User: What surface does this minibinder cover on its target, a HEPN family nuclease from Fusobacterium?
Target: MSIYAGTFDKEFLTRTQKILAEYTGEFKFTLLMNCTLSLICLPIENLKENNTEIIDRVYEKLEELDIEINLIKDKSKALETNYLKLRALRNGIAHLNITPINSDNKLESITIIGETESHNKKYKFTYSEDKLEKFCQELLNIYLDYSKSKINQ
Starting binder: MTDKEKIEIVGAMLSNLIPLVEEAKTSTETNKEAVLDNIELVRFVVKFLKSSKADEFLARLDEFERELS

Folding the sequences together gives this model.
Amino acid sequence: MSIYAGTFDKEFLTRTQKILAEYTGEFKFTLLMNCTLSLICLPIENLKENNTEIIDRVYEKLEELDIEINLIKDKSKALETNYLKLRALRNGIAHLNITPINSDNKLESITIIGETESHNKKYKFTYSEDKLEKFCQELLNIYLDYSKSKINQ
Amino acid sequence: MTDKEKIEIVGAMLSNLIPLVEEAKTSTETNKEAVLDNIELVRFVVKFLKSSKADEFLARLDEFERELS
């Protein structure tokens, strides 16, 4: 397997963008979930705590999109950091701790519950379909910009 | 992420493909292409598995692809 991250990540990211642009069917939330699972599984998995610029950019998009983030368990007074919140999101997805919220037999939103690695804090992230789509698009833009920077170096 | 976690995520993505593929059978060519691209996305994820389940997952993806051909 090739591990030239820039080239491989670009093809993966570009394909995801194409999917989001082209799909017009009735199962948009289901498609978005597959895109989200794929993005979390590969690109975010490789992020390290010292990638603060990318971490801060991704978290800024959560705030700009007004993604509902609730601290639902806190065993310590340790500071919340953008990195720890994003790791909690990744952990919730990696453990498939994802619960649909339905209204009138239609999937309206999802909740993702994730815990930090220390198990001291637990967060609930709530995404409507529109917000999940916009978050995926912004995440893709961020990773594509990062990939271009690595290639031009 | 552990190999077990990746296997469970791929399993979830395969389950999500069921309604997507069923709808795509009677959809526009553009919509079919989006679902075929989603199948390929899952195939890329399977490439990173170090598990005997990878062959099983690839076979299921081939079945989905054939349903749309």

Advisor: It covers a mostly helical face. Binder helix 1 runs past target His95, Leu37, Asn34 and Phe27, while helix 2 crosses target Tyr23, Arg15, Phe12 and Leu42. All structures and binding effects here come from computation, not experiment.

User: How does the candidate p.Ile9Tyr/p.Ala12Leu compare with the start?

Advisor: It ranks lower, leaving the start as the incumbent. Binder position 9 trades target Ala94 for Leu37 and Cys41, and binder Leu12 adds target Leu37. However, binder Met1 loses target Cys41, so the added bulk may displace existing packing.

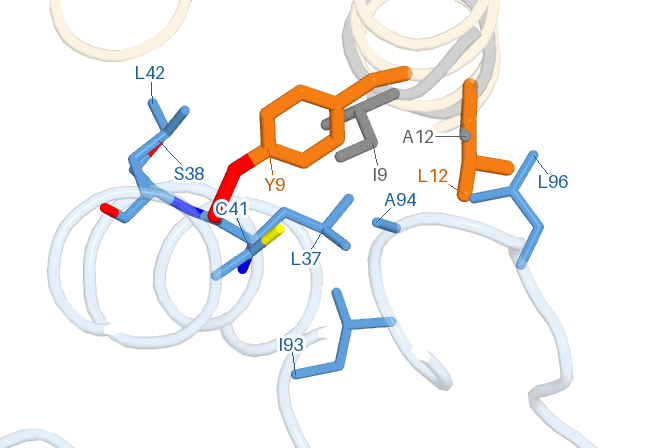
The p.Ile9Tyr/p.Ala12Leu site near target Leu37, Cys41 and Ala94, with old side chains gray, new ones orange and target residues blue. Here and below, any dashes link polar atoms that lie close in one sampled model; a bond that most other predictions lack is treated as absent in the text.

User: What about p.Pro19Ala/p.Asp37Tyr/p.Glu40Trp?

Advisor: It is predicted to bind far worse. Binder Ala19 still meets target Phe27. Binder Tyr37 gives up a salt bridge to target Arg15 while hydrogen-bonding to Thr16 and the Phe12 backbone, and binder Trp40 reaches target Glu11 and Phe12. Two large rings may fit poorly here despite the added contacts.

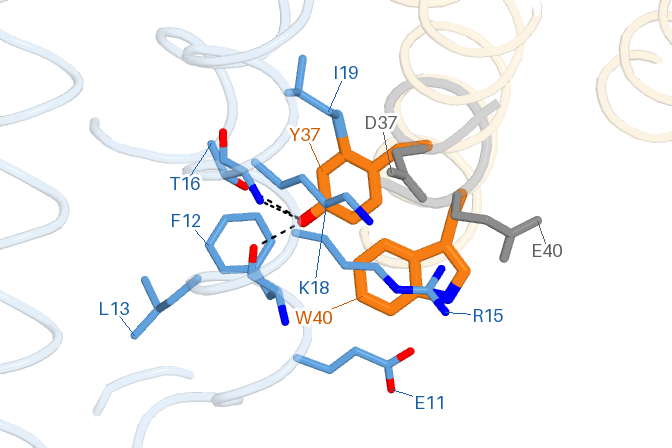
The p.Asp37Tyr/p.Glu40Trp swaps beside target Phe12, Arg15 and Thr16.

User: And p.Glu33Asn/p.Asp37Leu?

Advisor: It ranks about level, so the incumbent stays. Binder Asn33 only grazes target Ile19. Binder Leu37 replaces the salt bridge with packing against target Phe12, Arg15 and Ile19, suggesting that the charge pair is dispensable.

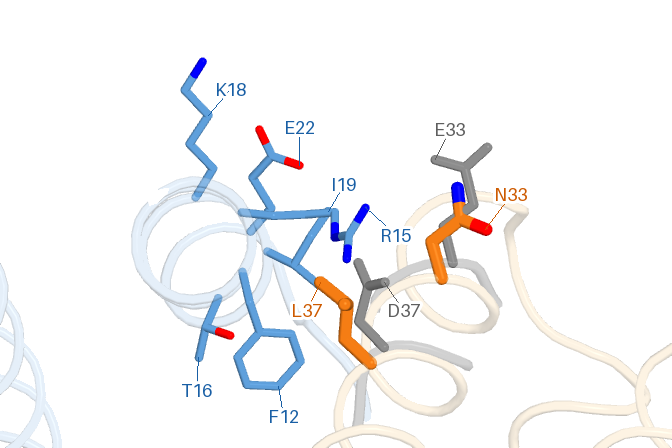
The p.Glu33Asn/p.Asp37Leu swaps near target Phe12, Arg15 and Ile19.

User: What does p.Pro19Ile/p.Ala34Leu/p.Val45Phe do?

Advisor: The modelled interaction gets weaker. Binder Ile19 keeps target Phe27, and binder Phe45 adds target Leu42. Binder Leu34 spreads from target Tyr23 onto Lys18 and Glu22, while binder Glu23 loses its hydrogen bond to the target Glu26 backbone. The larger leucine may disturb that loop's fit.

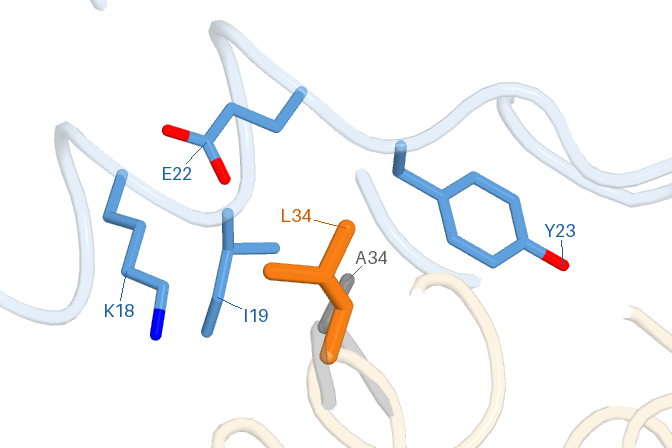
The p.Ala34Leu swap facing target Lys18, Glu22 and Tyr23.

User: How does p.Leu41Arg/p.Phe44Ala fare?

Advisor: Predicted binding is essentially unchanged, and neither swap is kept. Binder Ala44 loses the ring's packing on target Phe8 and Phe12. Binder Arg41 retains target Phe12 and hydrogen-bonds to Thr16, which may compensate.

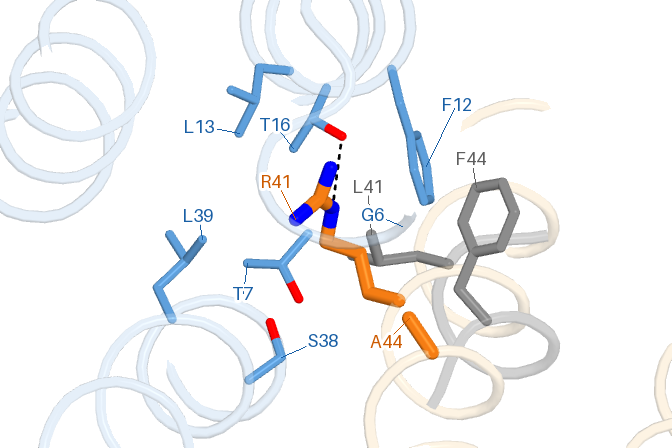
The p.Leu41Arg/p.Phe44Ala swaps near target Phe12 and Thr16.

User: And p.Pro19Phe/p.Glu23Lys/p.Phe44Glu?

Advisor: It ranks far lower, with no reliable placement on the target, so its contacts are unknown. It reverses the charge of binder Glu23, which hydrogen-bonds to target Tyr23 and the Glu26 backbone, and puts an acid where binder Phe44 meets target aromatics. Either could hurt, as could the larger ring replacing proline beside target Phe27.

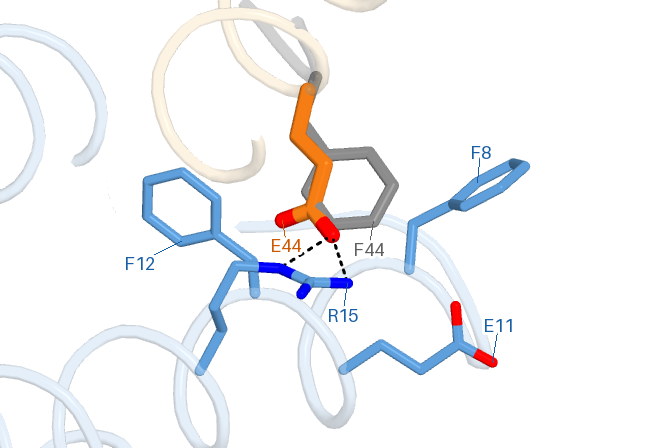
The p.Phe44Glu swap near target Phe8 and Phe12.

User: What happens with p.Asn16Glu/p.Glu23Asp/p.Thr30Val?

Advisor: Predicted binding diminishes sharply, and the pose is too uncertain to read. In the incumbent, binder Asn16 hydrogen-bonds to target Asn34, and binder Thr30 rests on target Glu22. Aspartate keeps binder Glu23's charge but may be too short for its hydrogen bonds, though no swap is isolated.

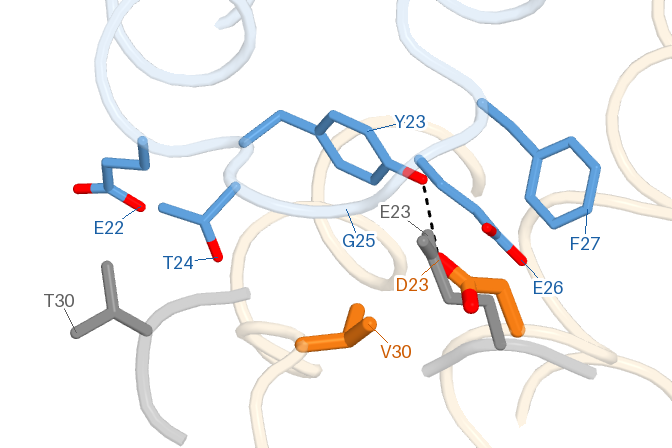
The p.Glu23Asp/p.Thr30Val swaps beside target Glu22, Tyr23 and Glu26.

User: What about p.Ile9Thr/p.Asn38Leu/p.Val45Phe?

Advisor: It is predicted to bind better and becomes the incumbent. Binder Thr9 meets target Leu37 instead of Ala94. Binder Leu38 gives up a hydrogen bond to target Asn34 but packs against it and Ile19, while binder Phe45 covers target Ser38 and Cys41. Binder Glu5 also moves from target His95 to a salt bridge with Arg87. Better nonpolar packing may contribute, but the swaps share the credit.

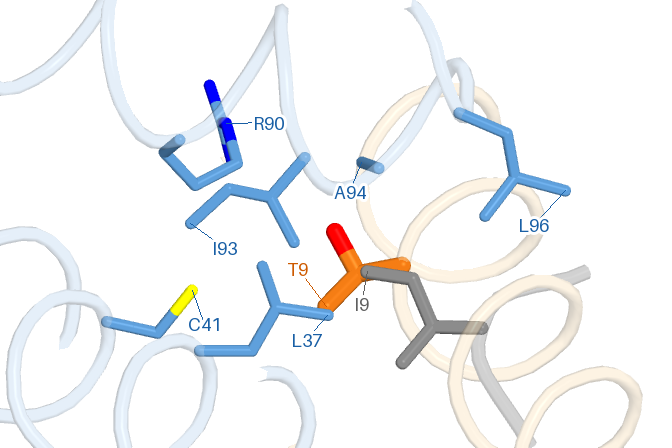
The p.Ile9Thr swap near target Leu37 and Ala94.

User: On that background, how does p.Glu5Leu/p.Leu17Gln/p.Leu41Glu do?

Advisor: Its rank hardly moves, so the incumbent stands. Binder Leu5 loses salt bridges to target Arg87 and Arg90 but removes an acid near Glu117. Binder position 17 still just brushes target Asn34, and binder Glu41 adds hydrogen bonds to target Thr16. Gains and losses may cancel.

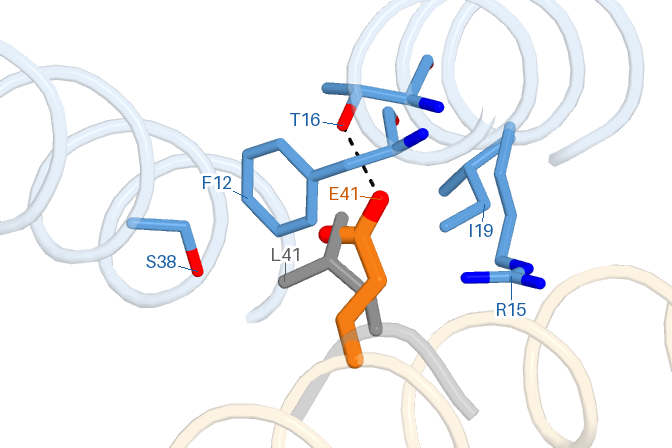
The p.Leu41Glu swap beside target Phe12, Arg15 and Thr16.

User: And p.Asn31Lys/p.Leu49Val?

Advisor: The modelled interaction gets much weaker. Binder Asn31 packs on target Tyr23 and hydrogen-bonds to the backbone of Thr24 and Gly25, whereas lysine merely touches Gly25. The shorter binder Val49 loses target Glu45. A compact amide probably suits that loop better, but both swaps remove contacts.

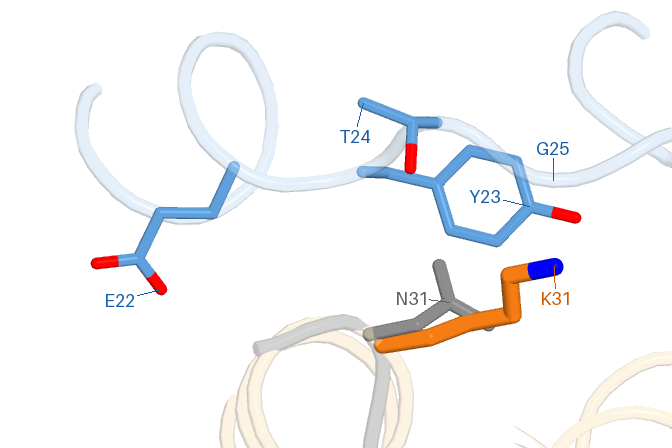
The p.Asn31Lys swap facing target Tyr23, Thr24 and Gly25.

User: What does p.Glu5Tyr/p.Glu8Asp/p.Glu40Ala do?

Advisor: It is predicted to diminish binding. Binder Asp8 keeps the hydrogen bond to target His95, and binder Ala40 still touches target Arg15. Binder Tyr5 abandons the salt bridges and extends onto target Cys41 and Glu45, both of which binder Met1 loses. The ring may be displacing the binder's N-terminus.

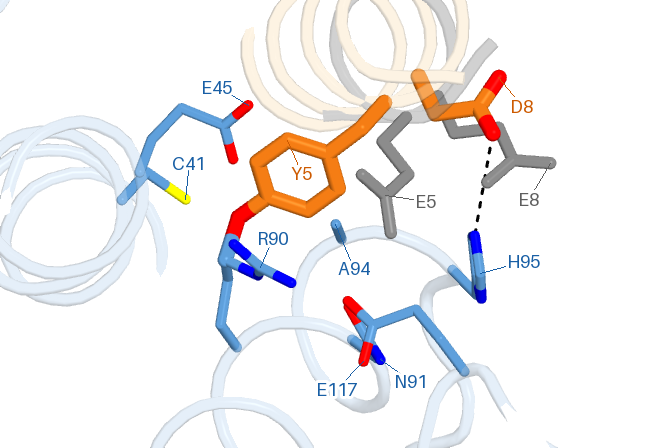
The p.Glu5Tyr/p.Glu8Asp swaps near target Cys41, Glu45, Arg90 and His95.

User: How about p.Glu40Gln/p.Phe45Ile?

Advisor: That candidate ranks much lower. Binder Gln40 still touches target Arg15, though without a complementary charge. Binder Ile45 leaves target Cys41 for Phe12 and Leu42, while binder Met1 loses its hydrogen bond to target Glu45 and binder Glu5 its bridge to target Arg87. The phenyl ring may help seat this end, although the lost acid could also matter.

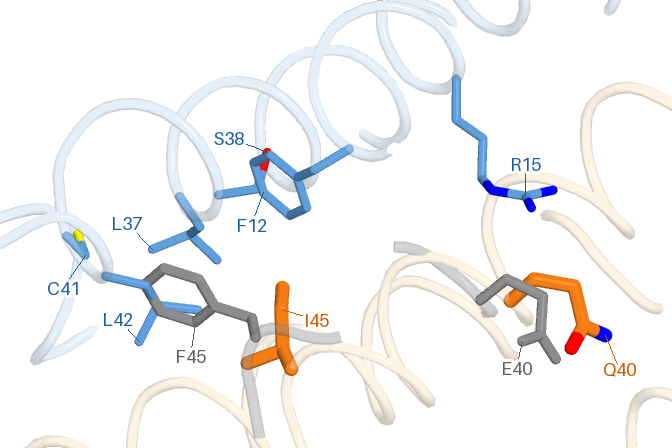
The p.Glu40Gln/p.Phe45Ile swaps near target Arg15, Ser38 and Cys41.

User: And p.Pro19Ile/p.Leu41Asn?

Advisor: The modelled interaction gets stronger, making this the incumbent. Binder Ile19 packs on target Phe27 as proline does, and may suit the helix better. Binder Asn41 keeps target Phe12 and Ile19 while adding hydrogen bonds to Arg15 and Thr16, although binder Asp37 loses its Arg15 salt bridge. An amide plausibly suits this partly polar patch, but neither swap is tested alone.

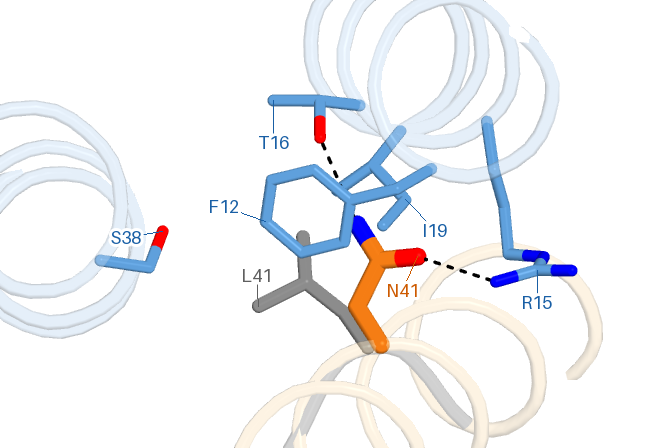
The p.Leu41Asn swap beside target Phe12, Arg15, Thr16 and Ile19.

User: What about p.Met13Ile/p.Ser15His/p.Asn41Ser?

Advisor: It is predicted to bind about equally and is not adopted. Binder Ile13 keeps target Asn34 and Leu37 but loses Ser38, and binder His15 gains target Leu96. Binder Ser41 retains only target Phe12, so the asparagine's hydrogen bonds seem either dispensable or offset.

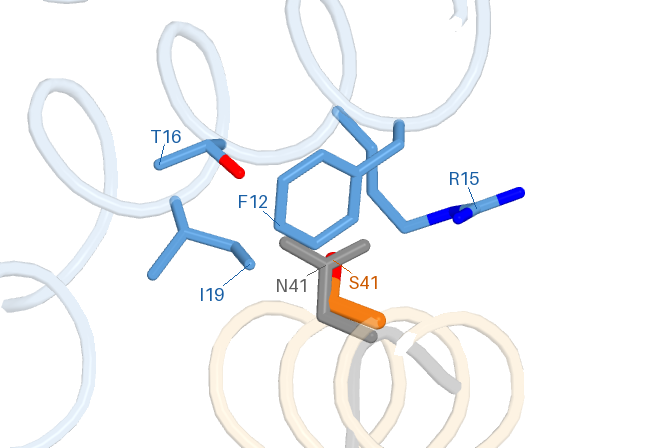
The p.Asn41Ser swap near target Phe12, Arg15 and Thr16.

User: How does p.Leu20Asn/p.Phe48Ala compare?

Advisor: The ranking is about the same, and the incumbent remains. Binder Asn20 trades packing on target Tyr23 and Thr30 for a hydrogen bond to the Phe27 backbone. Binder Ala48 leaves target Leu42, Glu45 and Asn46 and touches Ile3. The contacts do not clearly explain why losing so much bulk is tolerated.

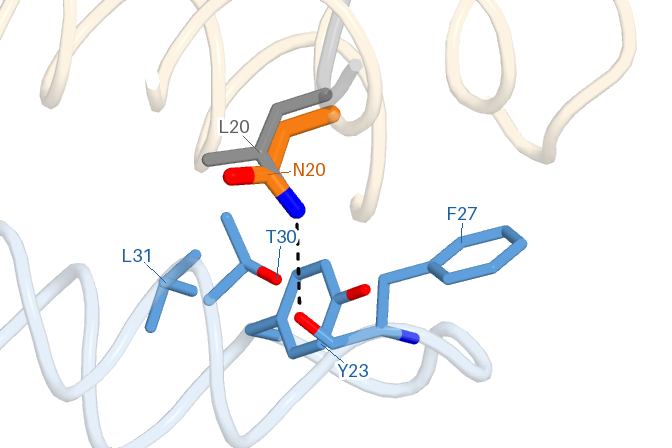
The p.Leu20Asn swap among target Tyr23, Phe27, Thr30 and Leu31.

User: And p.Leu20Arg/p.Glu23Asp?

Advisor: It is predicted to bind far worse, and no dependable pose emerges. Arginine brings length and charge where binder Leu20 nestles against target Tyr23, Thr30 and Leu31, while aspartate again shortens binder Glu23. Every candidate altering that glutamate loses a reliable pose, which implicates it, though always alongside other swaps.

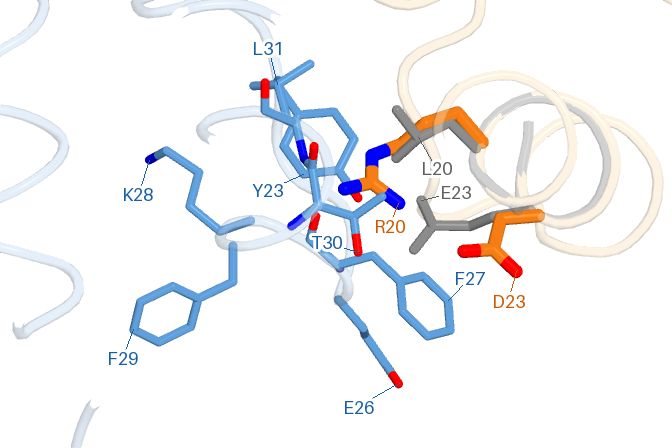
The p.Leu20Arg/p.Glu23Asp swaps laid onto the incumbent's pose, near target Tyr23, Phe27 and Leu31.

User: Which design is best overall?

Advisor: The incumbent, carrying p.Ile9Thr/p.Pro19Ile/p.Asn38Leu/p.Leu41Asn/p.Val45Phe, ranks far higher than the start and has a confidently predicted interface.
Final binder: MTDKEKIETVGAMLSNLIILVEEAKTSTETNKEAVLDLIENVRFFVKFLKSSKADEFLARLDEFERELS

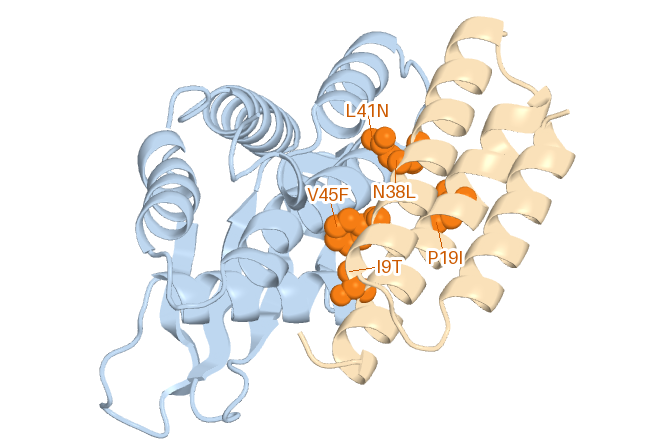
The final complex, with the target pale blue, the binder pale orange and side chains differing from the start as orange spheres.

User: What does this target want from a binder?

Advisor: The predictions favor binder Glu23 and Asn31 hydrogen-bonding around the target's Tyr23 to Glu26 loop, with a small Ala34 nearby. Along the helices, they favor binder Thr9 on target Leu37, Leu38 on target Ile19 and Asn34, and Phe45 over target Ser38 and Cys41. Binder Ile19 on target Phe27 and Asn41 by target Arg15 and Thr16 are favored as a pair. Binder position 41 accepts varied polar side chains, while Phe44, Phe48 and the Asp37 salt bridge appear replaceable.

The predictions disfavor candidates that shorten or reverse the charge of binder Glu23, put lysine at 31, replace Glu40, or add bulk at 5, 9, 12 or 34, especially where binder Met1 loses its packing. Because the swaps come in groups, each preference remains an inference.